Mutating an antibody Fv against a Carboxylicivirga ferredoxin-domain protein

A lysine in a cysteine-bearing loop, touched by both antibody chains, marked the modelled site on the target, a (2Fe-2S) ferredoxin domain-containing protein from Carboxylicivirga. All structures and outcomes here came from a structural model, so they are plausible predictions that have not been measured.

Target sequence: MITSIKYKVQICCGTMCYIMGGAELHLLNESLPSSLKNKVSVEGIPCFGKCDKHEKSHPCVLINGQVLNNASTQKIVNHLLTIEQNDLL

Starting Fv: VH: EVQLVQSGAEVKKPGSSVKVSCKASGGTFRNYLISWVRQAPGQGLEWMGVIFPIADYINYAQKFQGRVTITADESTSTAYMELSSLRSEDTAVYYCARHSDESDPDDRDYWGQGTLVTVSS VL: NFMLTQPHSVSESPGKTVTISCTRSSGNIDEKYVQWYQQRPGSAPTTVIYEDDKRPSGVPDRFSGSIDSSSNSASLTISGLKTEDEADYYCQSQMSGEIRTVFGGGTKLTVL

Here is the predicted structure of the unmutated complex.
């Protein structure tokens, strides 16, 4: 049993972020590769109005406090895998 | 009605610390970004940092990193800003501000009344 | 990091139009929304423009905001200037990539 969360992914639930594909990001845990399973918490947070303003900047998420614009499931997974690889060094 | 009420004015000696409170009413406290902004006499607005309680997120301006601590108590709907190692140039009015969200149709920020902190020998 | 530079002071006669500039030192002004705040002596700031060019309810339509990408600046324009418009004005924007606010240095508007 693994109880240690390493990555906190917080998805903006604002109207623009929802419309631009943010709703699907709540299913992130179903798309994680095995190396990330049980290491990622996913939650919605209220609109915080801090995405870049252009339409392609939505949806945005916070990953351990860092803002990621134009988020997608694959972009989030790639970002986390990059962090994992760097941590092994 | 959204209201931010801050603690009263303080007079402090150099080298000490000050902790200013900001009690919010209206809405669900943990859902909002709360910033701290100060203004020295005759000077402009200076952002110090922000807390976003639901996200467990805190960020500080680099100028204050290491001297400022921002916290929140969700049970009392109160944010706090503590500034340590006070100097005379820290004399200022300290504001808390709640950032707008989508439920605010005018996208309006709300500001506390300000807390004067005077640092003198 | 970037700075937002405003003129220290501007003055104009009642009934005239004044424009207050807000120039971003690096990166693109168009990257994030710009807000404008009015601050009267002894009071906390209040919003007069949000999202570059929108007015909160209760703010007169003689207040307008605009963005000029070519000069990397935002502007607050007050037409039909009234003596009650005498105040300090601050522009504000956000950093990209983190939650971090940047204020301009402020502009003192005097209505003669």
């Amino acid at each position: 049993m693994i109880t240690s969360i390493k990555y906190k992914v917080q998805i903006c639930c604002g109207t623009m972020c929802y419309i631009m594909g943010g709703a699907e990001l709540h299913l992130l845990n179903e798309s994680l590769p095995s190396s990330l399973k049980n290491k990622v918490s996913v939650e919605g947070i209220p609109c915080f109005g801090k995405c870049d303003k252009h339409e392609k900047s939505h949806p945005c998420v916070l990953i351990n406090g860092q803002v990621l614009n134009n988020a997608s499931t694959q972009k989030i997974v790639n970002h986390l895998l990059t962090i994992e690889q760097n941590d092994l060094l | 009605e959204v209201q931010l009420v801050q603690s009263g004015a303080e007079v402090k000696k150099p080298g000490s610390s000050v902790k200013v409170s900001c009690k919010a009413s209206g809405g669900t406290f943990r859902n909002y970004l709360i910033s701290w902004v100060r203004q020295a006499p005759g000077q402009g607005l200076e952002w110090m940092g922000v807390i976003f309680p639901i996200a467990d997120y805190i960020n500080y301006a680099q100028k204050f990193q290491g001297r400022v601590t921002i916290t929140a108590d969700e049970s009392t709907s109160t944010a706090y800003m503590e500034l340590s190692s006070l100097r005379s140039e820290d004399t200022a009015v300290y504001y808390c501000a709640r950032h707008s969200d989508e439920s605010d149709p005018d996208d309006r920020d709300y500001w506390g009344q300000g807390t004067l902190v005077t640092v003198s020998s | 990091n970037f700075m937002l530079t405003q003129p220290h002071s501007v003055s104009e006669s009642p009934g005239k139009t004044v424009t207050i500039s807000c120039t971003r030192s690096s990166g693109n002004i168009d990257e994030k929304y710009v807000q404008w705040y009015q601050q009267r002596p002894g009071s906390a700031p209040t919003t007069v423009i949000y999202e570059d060019d929108k007015r909160p309810s209760g703010v007169p339509d003689r207040f307008s905001g605009s963005i000029d990408s070519s000069s990397n600046s935002a502007s607050l324009t007050i037409s039909g200037l009234k003596t009650e418009d005498e105040a300090d004005y601050y522009c504000q924007s956000q950093m990209s990539g983190e939650i971090r606010t940047v204020f301009g240095g402020g502009t003192k508007l005097t209505v003669l």

Numbering is sequential along each chain, rather than by an antibody scheme. That lysine, target Lys50, lay against heavy Leu33, light Gln94 and light Ile99. The heavy chain also covered target Thr15 and Ile45 through Phe48, while the light chain met target Cys51 through His54.

1. Heavy Ala55 to Tyr made the Fv far less likely to bind, by the model, and was dropped. In CDR-H2, the alanine had rested against target Ile45 and hydrogen-bonded through its backbone to target Gln10. The mutant could not be placed reliably, so crowding of this close approach by the large ring was only an inference.

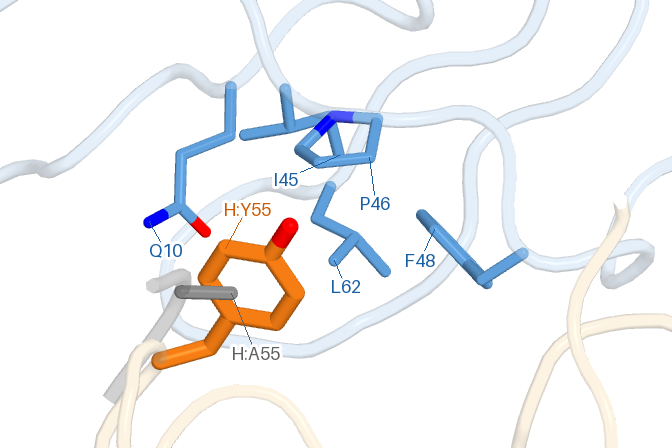
Heavy Ala55 to Tyr, with the old side chain in gray, the new one in orange, and target Gln10, Ile45, Pro46, Phe48 and Leu62 in blue. The close-ups each come from a single predicted structure, whose polar contacts are dashed; a bond that most other predictions lack is treated as absent in the text.

2. Heavy Phe52 to Ile with light Asp52 to Trp badly underperformed the starting design in silico. The phenylalanine in CDR-H2 had lain against target Phe48, and the aspartate in CDR-L2 had formed a salt bridge with target Lys53. No trustworthy structure emerged; losing the aromatic contact, the charge pair or both may have been responsible.

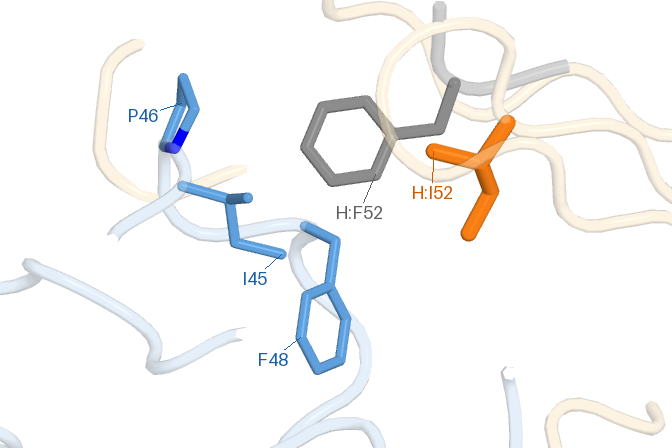
Heavy Phe52 to Ile beside target Ile45, Pro46 and Phe48.

3. Light Ser96 to Thr with light Glu98 to Ile, both in CDR-L3, was inferior by the score and was set aside. The serine had hydrogen-bonded to target Asp52, whereas the glutamate had only grazed target Val67. Threonine's extra methyl might have disturbed that bond, but the mutant's placement was too uncertain to tell.

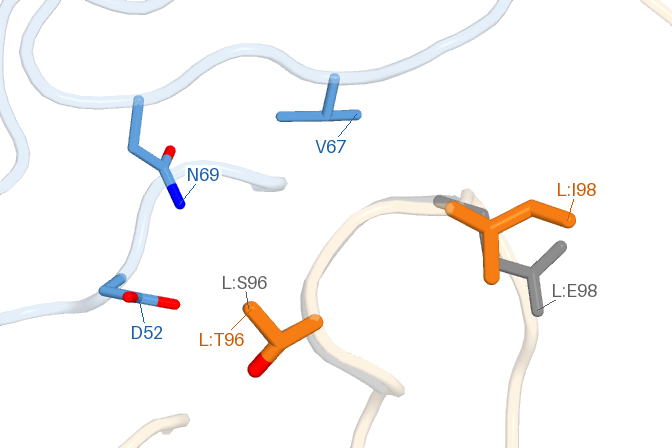
Light Ser96 to Thr and light Glu98 to Ile, with target Asp52, Val67 and Asn69.

4. Heavy Glu102 to His with light Gln94 to Asp was predicted to stabilize the complex greatly, and this mutant became the running best. In CDR-L3, light Asp94 kept the contact with target Lys50 and added a salt bridge to it. In CDR-H3, heavy His102 merely brushed target Gly49, giving up the glutamate's hydrogen bonds to target Thr15 and its contact with target Cys47. Light Asp30 also gained a hydrogen bond to target His54. The new charge pair was an appealing explanation, though neither mutation was tested alone.

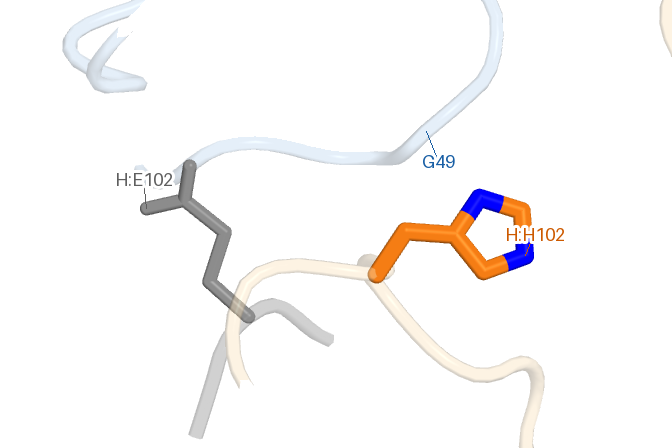
Heavy Glu102 to His near target Gly49, with the old binder laid onto the new pose.

5. Heavy Ser103 to Asp outperformed the running best in silico and was carried forward. This CDR-H3 serine had made no lasting contact. The aspartate settled against target Gly14, Thr15 and Cys47 and hydrogen-bonded to the threonine's backbone and side chain. A carboxylate can accept bonds from amide and hydroxyl groups alike, so the gain probably came from recovering the hold that heavy Glu102 had once provided.

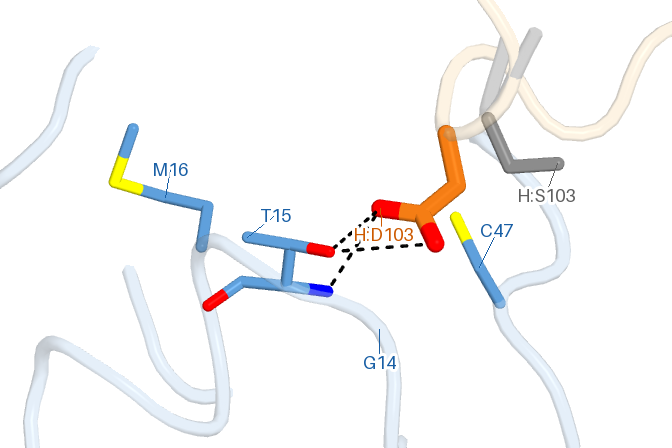
Heavy Ser103 to Asp with target Gly14, Thr15, Met16 and Cys47.

6. Heavy Asp103 to Glu with light Glu31 to Tyr came out about level by the score, leaving the running best in place. The longer acid preserved the hydrogen bonds to target Thr15. In CDR-L1, the tyrosine removed a negative charge beside target Asp52, leaned on that residue and target His54, and kept the backbone bond to target Lys53. Other contacts were traded: heavy His99 engaged target Lys50 as light Ile99 left it, and light Lys32 lost its bond to target Cys51. Gains and losses may have cancelled.

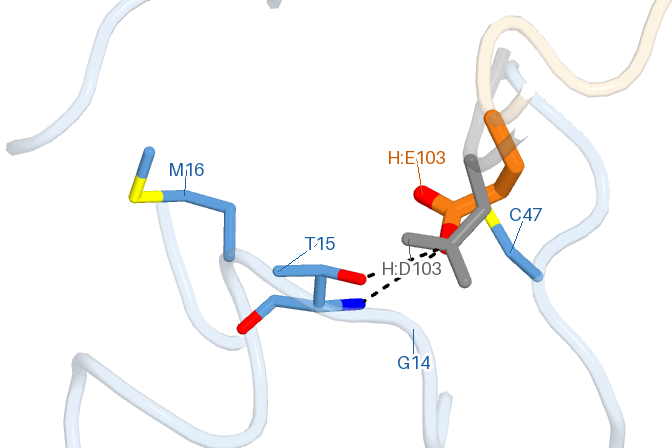
Heavy Asp103 to Glu with target Gly14, Thr15, Met16 and Cys47.

7. With heavy His102 to Glu and light Thr101 to Ala, the Fv was less likely to bind, by the model, and neither was kept. The histidine had by now been resting on target Gly49. The glutamate instead reached target Gly14 and Cys47 and hydrogen-bonded to target Thr15, while heavy Asp103 lost its own bonds there. The neighboring acids seemed to compete for one spot. Light position 101 had no steady contact in either form.

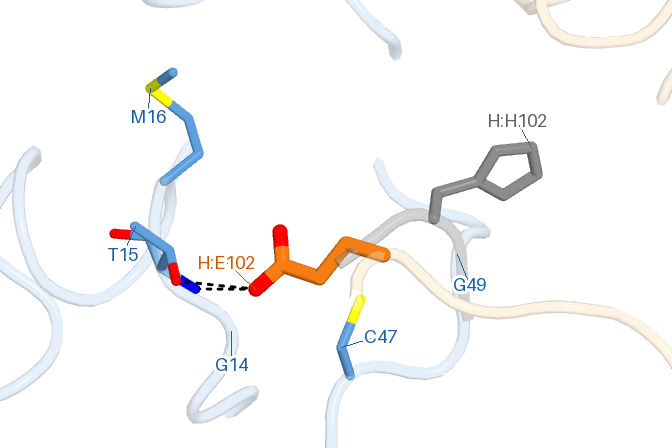
Heavy His102 to Glu among target Gly14, Thr15, Cys47 and Gly49.

8. Heavy Asp101 to Tyr with light Glu98 to Lys was predicted to destabilize the complex severely and was discarded. The CDR-H3 tyrosine touched target Cys47, as the aspartate had, and the lysine only skimmed target Gly65 and Gln66. Nearby, heavy His102 lost target Gly49 and heavy Asp103 lost target Gly14. The ring may have displaced its loop, but these small shifts did not readily explain so large a drop.

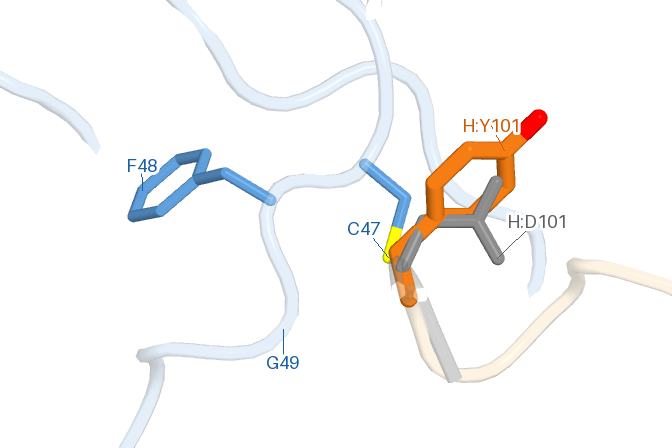
Heavy Asp101 to Tyr beside target Cys47, Phe48 and Gly49.

9. Heavy Asp103 to Leu with light Lys32 to Glu was far inferior to the running best by the score. Leucine, whose side chain cannot hydrogen-bond, lost the hold on target Thr15 and its surroundings. The CDR-L1 lysine had paired with target Asp52 and bonded to the backbone of target Lys50 and Cys51. Its replacement paired with target Lys50 and made a backbone bond to target Lys53, which apparently could not offset the combined losses.

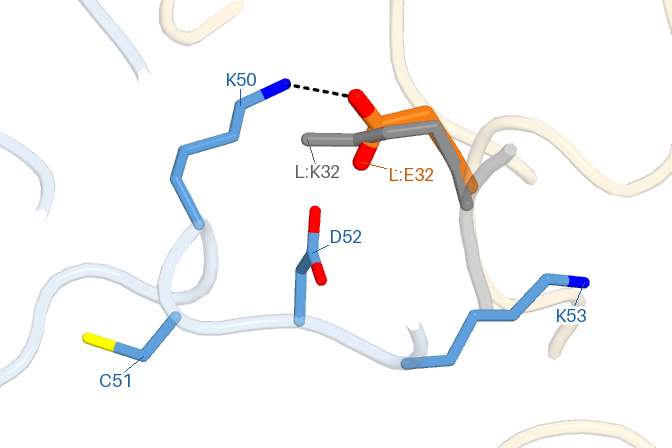
Light Lys32 to Glu with target Lys50, Cys51, Asp52 and Lys53.

10. Heavy His102 to Glu with light Glu31 to Val performed about the same in silico, and the running best stood. This time heavy Glu102 touched only target Cys47, and heavy Asp103 kept its bonds to target Thr15 despite losing some packing, which may explain the contrast with mutant 7. The valine replaced a like charge beside target Asp52 with a nonpolar contact, a possible benefit that could have masked a cost.

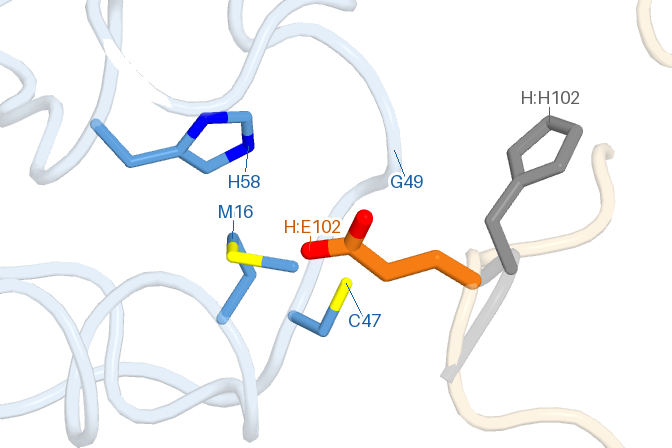
Heavy His102 to Glu with target Met16, Cys47, Gly49 and His58.

11. Heavy Tyr57 to Gly with heavy His99 to Arg left the Fv much less likely to bind, by the model, and was dropped. The CDR-H2 tyrosine had covered target Gly65 and hydrogen-bonded to its backbone; the CDR-H3 histidine had just reached target Lys50. No dependable arrangement was found. Removing the ring and bringing a positive charge near that lysine were both possible causes.

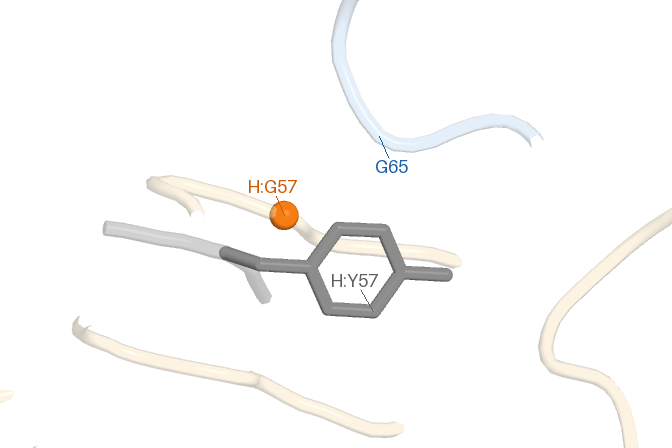
Heavy Tyr57 to Gly next to target Gly65.

12. Light Lys32 to Asp underperformed the running best in silico. Like the glutamate in mutant 9, the aspartate formed a salt bridge with target Lys50 while giving up the pairing with target Asp52 and the lysine's bonds to the target backbone. The heavy chain also lost packing on target Cys47 and Lys50. As a lone mutation, it suggested that a long, positive hydrogen-bond donor suited this position better than an acid.

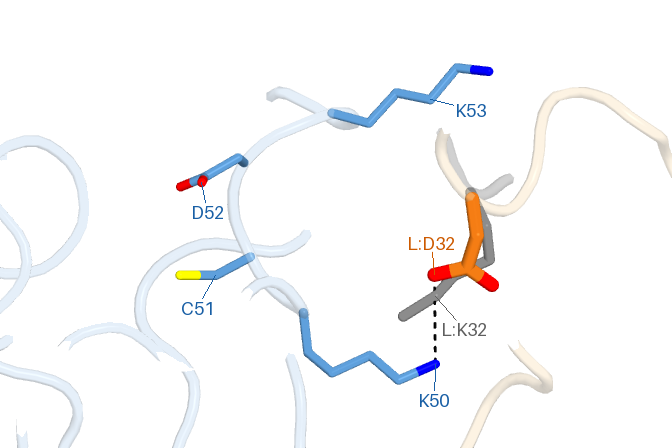
Light Lys32 to Asp with target Lys50, Cys51, Asp52 and Lys53.

13. For heavy Ala55 to Leu with light Asp30 to Thr, a strongly destabilized complex was predicted, and the running best was retained. Leucine lay against target Gln10 and Ile45 but lacked the backbone hydrogen bonds that alanine made to target Lys8 and Gln10. In CDR-L1, threonine kept a backbone bond to target His54 but lost the side-chain bond to it and the salt bridge with target Lys53. Bulk at heavy position 55 again looked costly, although either mutation could have dominated.

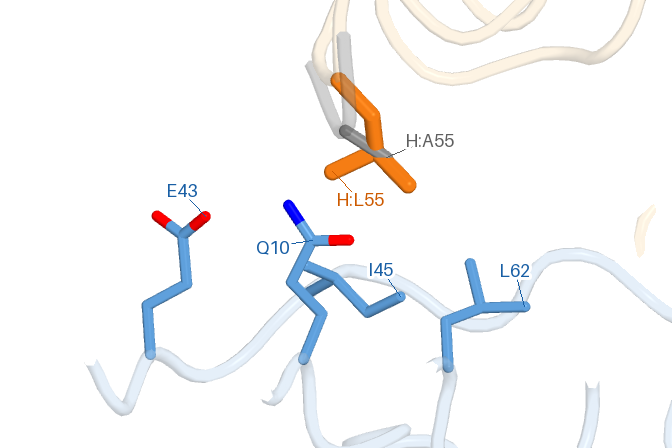
Heavy Ala55 to Leu with target Gln10, Glu43, Ile45 and Leu62.

14. Heavy Tyr57 to Arg with light Asp94 to Gly proved greatly inferior by the score and went no further. The mutations removed the ring on target Gly65 and the acid paired with target Lys50. Both losses plausibly mattered, but the mutant's modelled position was too doubtful to reveal new contacts.

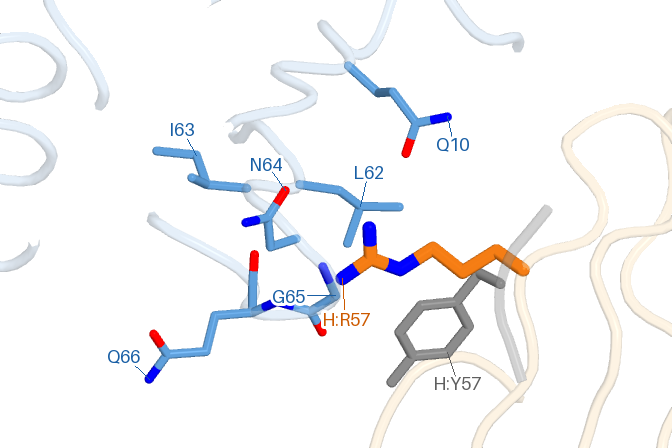
Heavy Tyr57 to Arg, laid onto the earlier design's pose, near target Gln10 and Leu62 through Gln66.

15. Heavy Asp101 to Asn with light Glu98 to Ile made the Fv more likely to bind, by the model, and became the running best. The neutral asparagine exchanged contact with target Cys47 for packing on target Phe48 and a backbone-to-backbone hydrogen bond with target Gly49. The isoleucine stayed at the fringe, near target Gly65 and Val67. Better seating of CDR-H3 was a reasonable inference, though the mutations were not separated. Tolerance of this isoleucine also cast suspicion on the threonine in mutant 3.

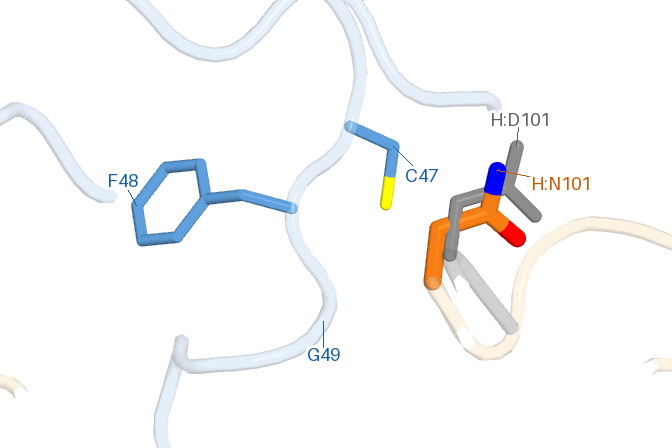
Heavy Asp101 to Asn beside target Cys47, Phe48 and Gly49.

Mutant 15 was the overall best, far superior to the start by the score and with a confidently modelled interface. It carried heavy Asn101, His102 and Asp103 and light Asp94 and Ile98.

Final Fv: VH: EVQLVQSGAEVKKPGSSVKVSCKASGGTFRNYLISWVRQAPGQGLEWMGVIFPIADYINYAQKFQGRVTITADESTSTAYMELSSLRSEDTAVYYCARHSNHDDPDDRDYWGQGTLVTVSS VL: NFMLTQPHSVSESPGKTVTISCTRSSGNIDEKYVQWYQQRPGSAPTTVIYEDDKRPSGVPDRFSGSIDSSSNSASLTISGLKTEDEADYYCQSDMSGIIRTVFGGGTKLTVL

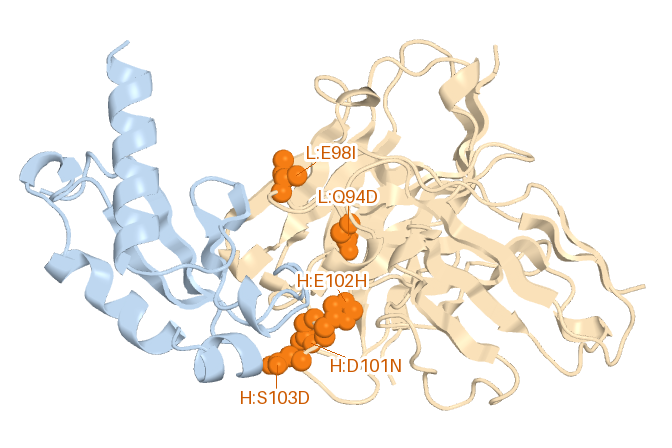
The final complex, with the target in pale blue, the binder in pale orange and the side chains that differ from the start as orange spheres.

The predictions favored a binder that matched the charges of the target's loop: acids at light 94 for target Lys50 and at light 30 and 52 for target Lys53, with light Lys32 and Ser96 facing target Asp52. They also favored an acid at heavy 103 for target Thr15, a neutral amide at heavy 101, aromatic rings at heavy 52 and 57 against target Phe48 and Gly65, and a small residue at heavy 55. Only heavy 55, heavy 103 and light 32 were tested alone, so the other preferences were less certain. The changes to avoid, by the model, were bulk at heavy 55, an acid at light 32, loss of the aromatic contacts, and a second acid that displaced heavy Asp103 from target Thr15.